Side-chain replacements in a nanobody directed at a Bradyrhizobium DUF465 protein

The target is a DUF465 domain-containing protein from Bradyrhizobium, or possibly one domain of it, with the sequence: MDRTMFQQHLAMAERHVALSEKHLLKQEALIAELDRDGHDTADAVELLATMRATQRLHLQDRDRLLTELER

The starting binder is a nanobody (VHH) with the sequence: EVQLVESGGGLVQPGRSLTLSCAASGFTVSSYIMGWYRQAPGKQRELVAAISRGATAYADSVKGRFTISRDNAKNSIYLQMNSLRPEDTALYYCARIDISASGGVHLYWGQGTQVTVSS

In silico complex, binder last:
């Protein structure tokens, strides 16, 4: 993979990291609201776990691409 | 059309191993985030492992025991489950995990394969 392709993939990975952070904050706020109002949170918590796992994937992808570009 | 077919489940004793397989059709697995979920009777579904183009992620309860992998030539993903425990008993689903720019999550599921860990 040439340097330009790594830079393009890195930009996409950084965008995915930023979007996932935004979405996690919104989901965490929703869960807190449901809990305060005495509503069941199980479905929202399940979704949060998926969102956290995908953020970890995006973070690993960004970190891998940063390492390749430093070579 | 998106199709996911799980196999490899069964009844095993604690401490043993199983390999689950998921054959995908209608899309290329390497282009998507794929995962394994499980659901035990009376419990909510939980994400077990996920795989992307360059990364993997695991639930804490299975980390170090389970390994997700992909075979692009067979358009398949796998879950290697080692050191199985009774609490791993569940129906295991292969899933494609689609996340929109707005943060909506849509899952495409298979029918599931049963794993039962018992003496």
């Amino acid at each position: 993979m040439d340097r330009t392709m790594f830079q393009q993939h890195l930009a996409m990975a950084e965008r995915h990291v930023a979007l996932s952070e935004k979405h996690l904050l919104k989901q965490e706020a929703l869960i807190a609201e449901l809990d305060r109002d005495g509503h069941d949170t199980a479905d929202a918590v399940e979704l949060l776990a998926t969102m956290r796992a995908t953020q970890r994937l995006h973070l690993q992808d960004r970190d891998r691409l940063l390492t390749e570009l430093e070579r | 059309e998106v199709q996911l077919v799980e196999s490899g489940g069964g009844l095993v004793q604690p401490g043993r191993s199983l390999t689950l397989s998921c054959a995908a059709s209608g899309f290329t697995v390497s282009s998507y985030i794929m995962g394994w979920y499980r659901q035990a009777p009376g419990k909510q579904r939980e994400l077990v492992a996920a795989i992307s183009r360059g990364a993997t992620a695991y639930a804490d309860s299975v980390k170090g025991r389970f390994t997700i992998s992909r075979d692009n030539a067979k358009n398949s993903i796998y879950l290697q489950m080692n050191s199985l425990r009774p609490e791993d008993t569940a129906l295991y689903y292969c899933a494609r995990i689609d996340i929109s720019a707005s943060g909506g999550v849509h899952l495409y599921w298979g029918q599931g394969t049963q794993v039962t860990v018992s003496s």

All structures and binding outcomes described here come from computation, and none is measured. Residues are numbered sequentially along each chain, without an antibody numbering scheme.

The site lies on the target's helices. In the starting model, the binder's CDR2 faces target Ala53, Arg56, Leu57, Gln60, Asp61 and Arg64, while Ile33 of CDR1 rests on target Thr54 and Leu57. In CDR3, Ile97, Ile99 and Val105 meet target Thr50, Thr54 and Leu47 respectively, and the backbone of residues 101 to 103 hydrogen-bonds to target His23. Framework residues Tyr37, Gln44 and Arg45 reach target Thr50, Ala42 and Glu46. Each mutant is made from, and compared with, the best design so far, called the parent.

(1) With p.Gly54Glu in CDR2, predicted binding holds steady. The glycine only grazes target Arg64, whereas the glutamate forms a salt bridge with it. The attraction may be offset by the cost of stripping water from the charges and ordering flexible side chains. The parent is retained.

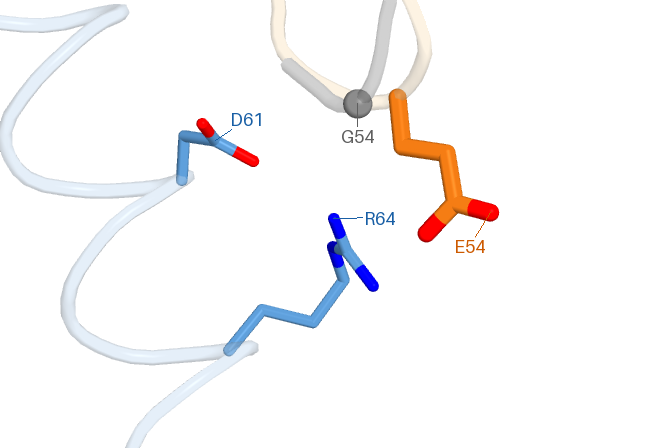
The p.Gly54Glu replacement, with the old residue in gray, the new side chain in orange, and target Asp61 and Arg64 in blue. In every panel, a dashed line is a polar contact in that particular model; some don't hold up in repeat predictions, and the text doesn't count them.

(2) As a result of p.Gly103Ser in CDR3, affinity toward the target is predicted to fall. The backbone of Gly103 hydrogen-bonds to target His23 in the parent, but the mutant cannot be placed reliably on the target, so its contacts are unknown. Glycine allows backbone angles that other residues resist, and the loop may depend on that freedom. Gly103 stays.

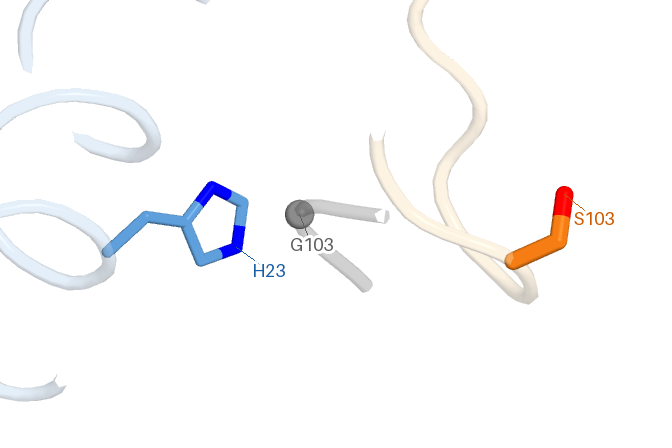
The p.Gly103Ser mutant laid onto the parent's pose, with target His23.

(3) The p.Gly103Arg mutant is flagged as probably binding more loosely than the parent. The arginine finds no stable partner, and the position's backbone bond to target His23 disappears. Binder Ala101 also loses its bond to His23, although binder Ser100 gains one and Val105 reaches target Met51. In CDR2, Thr56 loses its backbone bond to target Gln60 and Ala57 leaves target Ala53. Such scattered changes suggest that disturbing this turn shifts the seating of the binder. The replacement is dropped.

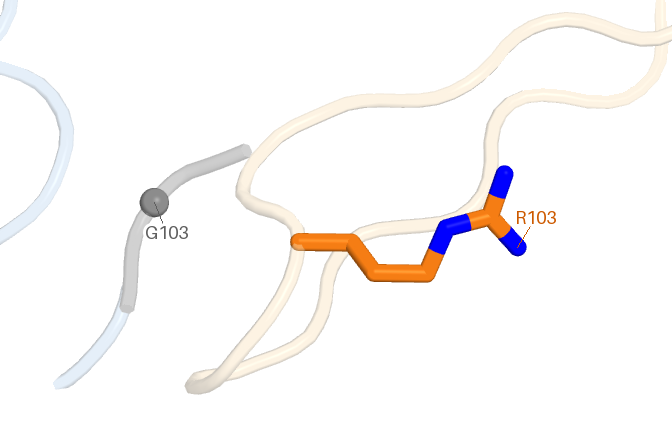
The p.Gly103Arg replacement, with the parent laid onto the new pose and no target residue near enough to draw.

(4) The p.Gly103Leu replacement is expected to leave the nanobody less able to bind. Where glycine offers its backbone to target His23, leucine yields no dependable model of the complex. Small polar, charged and hydrophobic side chains all fare worse here, which points to a need for glycine itself. The parent is unchanged.

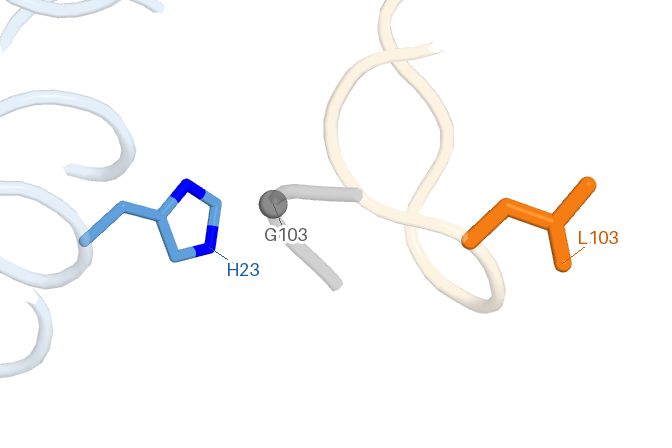
The p.Gly103Leu mutant superimposed on the parent's pose, beside target His23.

(5) In CDR1, p.Ile33Pro makes predicted binding much weaker. Isoleucine lies against target Thr54 and Leu57 in the middle of the site, while the mutant's position on the target is uncertain. Proline has less reach, lacks a backbone amide hydrogen and constrains the chain, so it may both remove packing and distort the adjoining strand. Ile33 is kept.

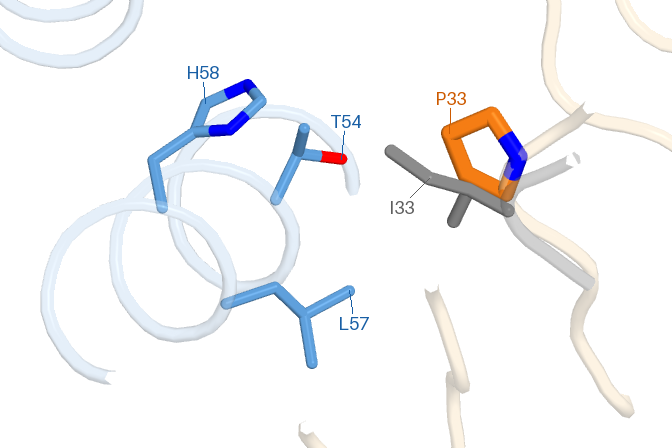
The p.Ile33Pro replacement with target Thr54, Leu57 and His58.

(6) For p.Ala101Arg in CDR3, the computed verdict is essentially unchanged binding. Alanine and arginine both hydrogen-bond to target His23 through the backbone, which plausibly explains why a large change in size and charge matters so little. The replacement is not carried forward.

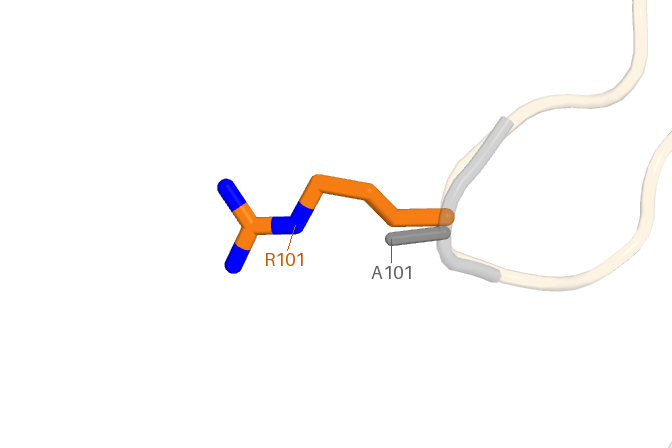
The p.Ala101Arg replacement, with no target residue close enough to be shown.

(7) With p.Val105Trp in CDR3, some predicted affinity is lost. Valine touches target Leu47, and tryptophan extends that contact across Thr50, Met51 and Thr54. However, binder Ile99 loses its packing against target Thr54, and Ala101 and Ser102 lose their backbone bonds to target His23. The bulky ring appears to win its surface by displacing the rest of the loop, and the parent stands.

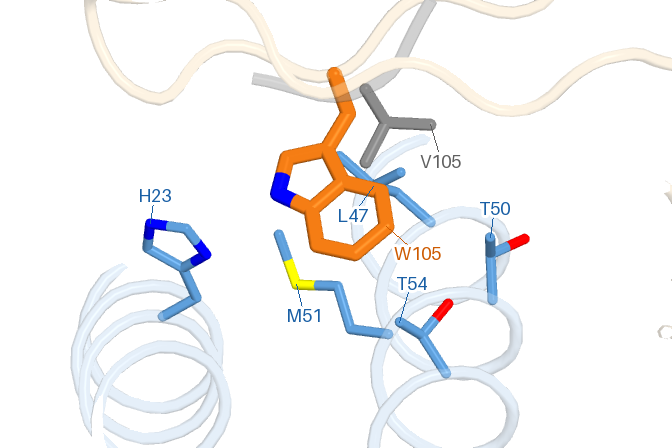
The p.Val105Trp replacement with target His23, Leu47, Thr50, Met51 and Thr54.

(8) Modelling marks p.Gly54Arg as probably looser in binding than the parent. Unlike glycine, which scarcely reaches target Arg64, the arginine lies against Asp61 and Arg64 and forms a salt bridge with the former. It also brings its positive charge close to that of Arg64, and binder Ser102 loses its backbone bond to target His23. Repulsion may outweigh the new ion pair, a reading consistent with the harmlessness of glutamate here. The mutant is set aside.

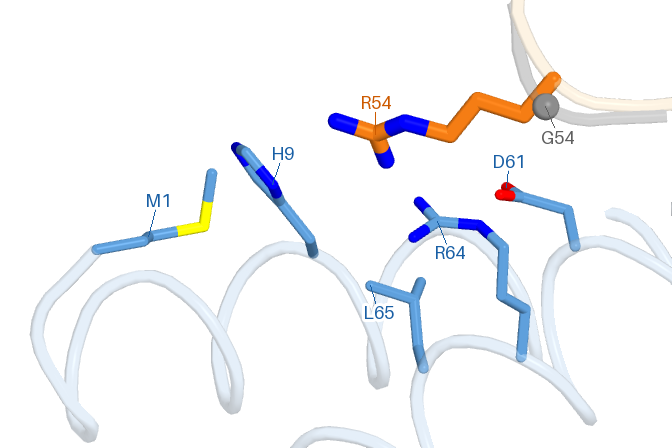
The p.Gly54Arg replacement with target Met1, His9, Asp61, Arg64 and Leu65.

(9) The p.Val105Met mutant is predicted to be less able to bind the target. Methionine keeps valine's contact with target Leu47 and adds Thr50 and Met51, but binder Ala101 no longer bonds to target His23. As with tryptophan, a longer side chain seems to unsettle the tip of CDR3. Valine is retained.

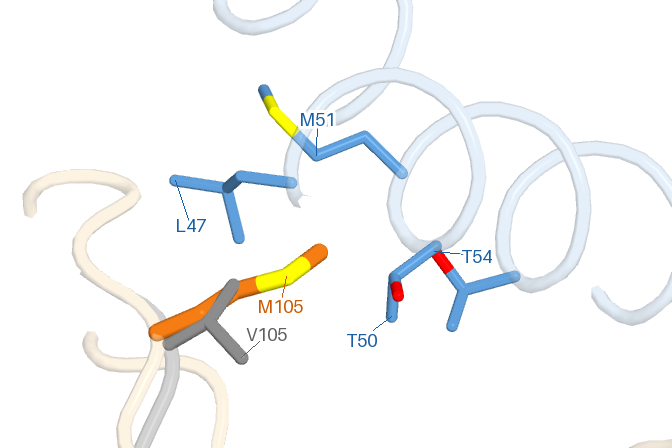
The p.Val105Met replacement with target Leu47, Thr50, Met51 and Thr54.

(10) At the same position, p.Val105Ala makes computed binding weaker. Alanine hardly reaches target Leu47, binder Ile99 comes away from target Thr54, and binder Ser102 loses its bond to target His23. Since both larger and smaller residues cost contacts elsewhere in CDR3, valine probably has the size that supports the loop against the target. It remains in the parent.

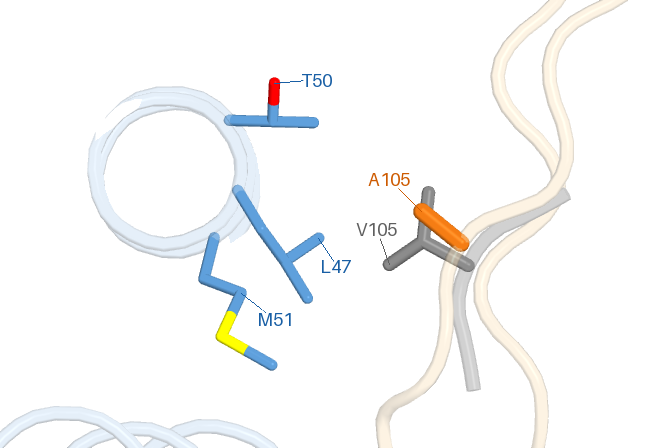
The p.Val105Ala replacement with target Leu47, Thr50 and Met51.

(11) With p.Ala55Gly in CDR2, predicted binding improves. Alanine rests against target Leu57 and Gln60, whereas glycine only brushes them, so the contacts do not explain the gain. Removing the methyl group may relieve crowding or permit a more comfortable backbone turn. This mutant becomes the parent.

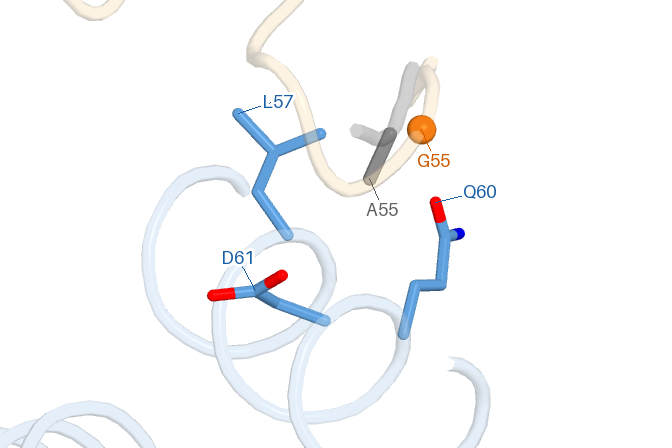
The p.Ala55Gly replacement with target Leu57, Gln60 and Asp61.

(12) As a result of p.Ser102His in CDR3, modelled affinity is neither gained nor lost to any clear degree. Histidine preserves the backbone hydrogen bond that serine makes to target His23. As at position 101, the side chain seems to contribute little, and the parent keeps its serine.

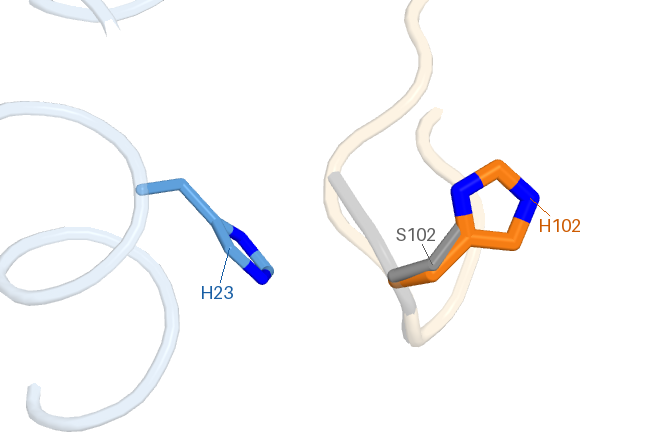
The p.Ser102His replacement beside target His23.

(13) The CDR2 replacement p.Ala57Asp is flagged by the modelling as probably binding more tightly than the parent. In this parent, the alanine packs only against target Ala53. Aspartate keeps that contact, also lies against Arg56 and Leu57, and forms a salt bridge with Arg56, while binder Arg45 gains packing against target Glu46. A short acidic side chain probably suits the position because it pairs with the target's charge while fitting closely against the helix. The new parent carries both Gly55 and Asp57.

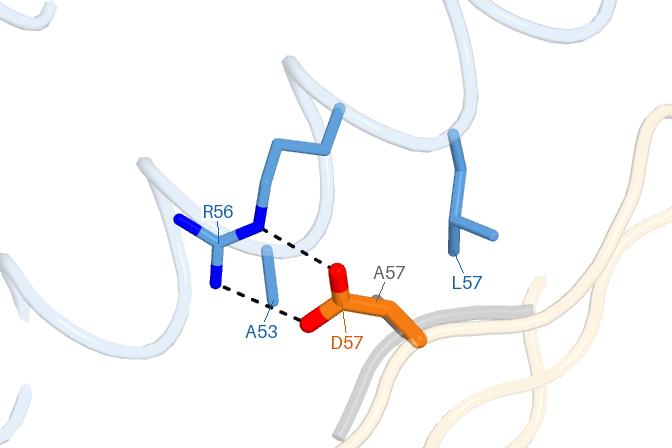
The p.Ala57Asp replacement with target Ala53, Arg56 and Leu57.

(14) The p.Ser102Gly mutant is expected to be about as able to bind as the parent. By this stage the serine makes only glancing contact with target His23 and Lys26, and glycine does the same. There is apparently little for the replacement to remove, and it is not adopted.

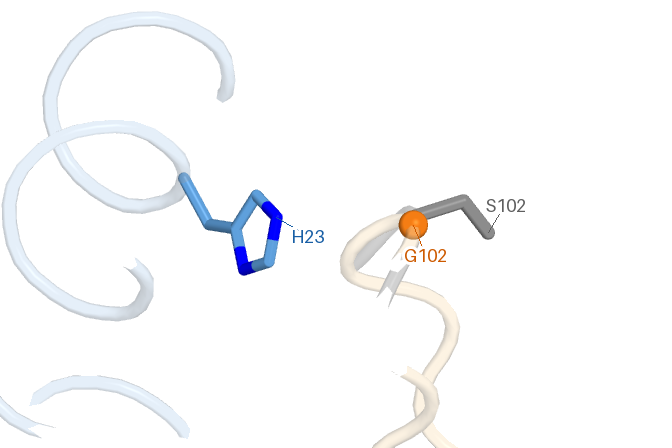
The p.Ser102Gly replacement beside target His23.

(15) In CDR2, p.Gly54Phe makes predicted binding stronger. Glycine merely skims target Gln60, Asp61 and Arg64, whereas phenylalanine packs against Asp61, Arg64 and Leu65 and bonds to Asp61 through its backbone. Binder Ser52 and the backbone of Gly55 also gain hydrogen bonds to target Asp61. The leucine and the aliphatic stem of the arginine offer a surface suited to an aromatic ring, which may in turn hold the loop where its polar groups can reach the aspartate. Phe54 joins the parent.

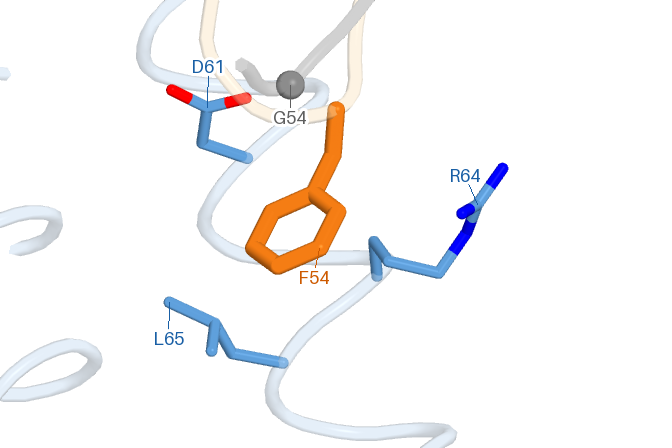
The p.Gly54Phe replacement with target Asp61, Arg64 and Leu65.

(16) For p.Arg53Tyr in CDR2, predicted binding stays about level. Although this arginine forms a salt bridge with target Asp61 in the starting design, in the present parent it is only marginally in touch with His9 and Asp61. Tyrosine instead leans on target Met1, where a possibly mobile chain end may offer little reward. Arg53 is kept.

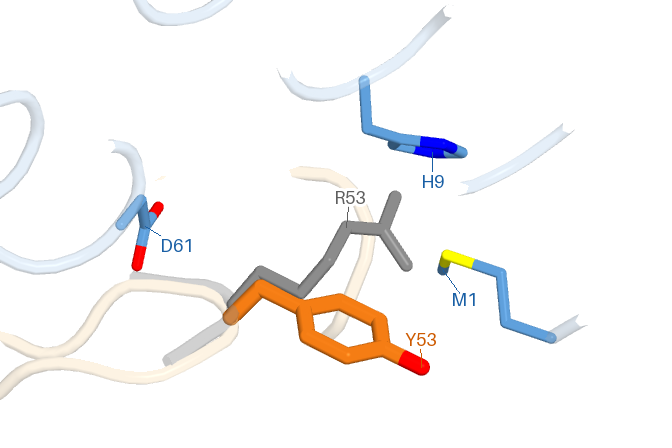
The p.Arg53Tyr replacement with target Met1, His9 and Asp61.

(17) As a result of p.Phe54Gln, a large amount of predicted affinity is lost. Glutamine touches and hydrogen-bonds to target Arg64, but gives up the packing against Asp61 and Leu65. The hydrogen bonds from binder residues 52, 54 and 55 to target Asp61 all vanish, and binder Arg53 now sits near the like charge of target Arg64. This reversal supports the inference that the ring organises the surrounding loop. The parent retains Phe54.

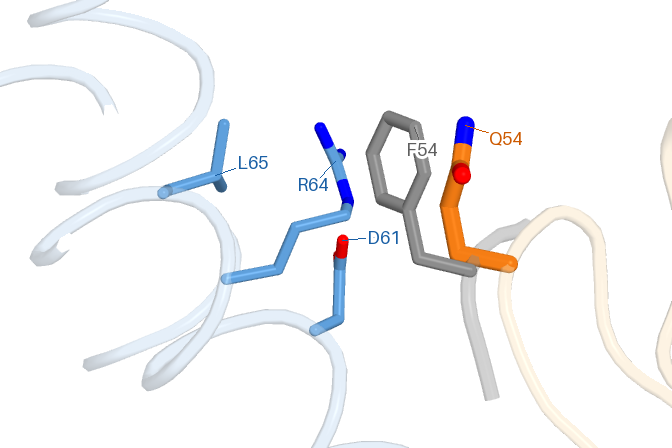
The p.Phe54Gln replacement with target Asp61, Arg64 and Leu65.

The best design overall is mutant 15, which combines p.Gly54Phe, p.Ala55Gly and p.Ala57Asp. It is predicted to bind far better than the starting nanobody, and its interface is modelled with confidence.

Its sequence is: EVQLVESGGGLVQPGRSLTLSCAASGFTVSSYIMGWYRQAPGKQRELVAAISRFGTDYADSVKGRFTISRDNAKNSIYLQMNSLRPEDTALYYCARIDISASGGVHLYWGQGTQVTVSS

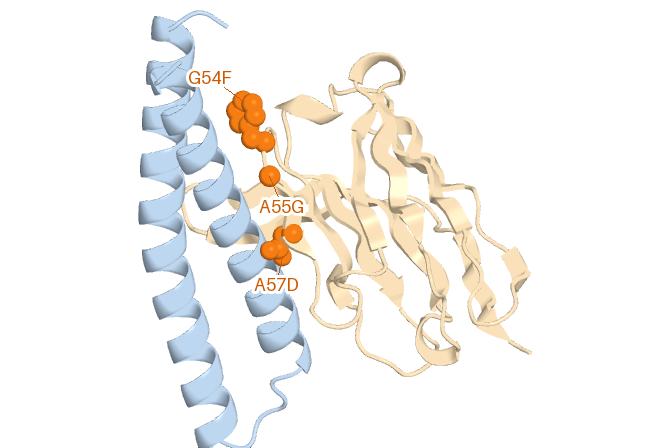
The whole final complex, with the target in pale blue, the binder in pale orange, and the side chains that differ from the start as orange spheres.

Against this target, the predictions favor a CDR2 fitted closely to the helical surface from target Ala53 to Leu65. At binder position 54 they favor phenylalanine lying over target Asp61, Arg64 and Leu65, accompanied by hydrogen bonds from binder Ser52 and the loop backbone to Asp61. They prefer glycine to alanine at position 55, and at position 57 an aspartate paired with target Arg56. These gains arise in succession, so the benefit of Asp57 is established only alongside Gly55, and that of Phe54 only alongside both.

Elsewhere, the predictions favor keeping the binder's hydrophobic Ile33 on target Thr54 and Leu57, its compact Val105 on target Leu47, and Gly103 at target His23. Binder Tyr37, Gln44, Arg45, Thr56, Ile97 and Ile99 also contribute to the modelled interface, though no replacement tests them, while positions 53, 101 and 102 tolerate the replacements tried without benefit. The predictions disfavor proline at 33, arginine or glutamine at 54, a side chain at 103, and a larger or smaller residue at 105. Added contacts alone are a poor guide, since the favored replacements fit their own position without costing neighbouring residues their hydrogen bonds to the target.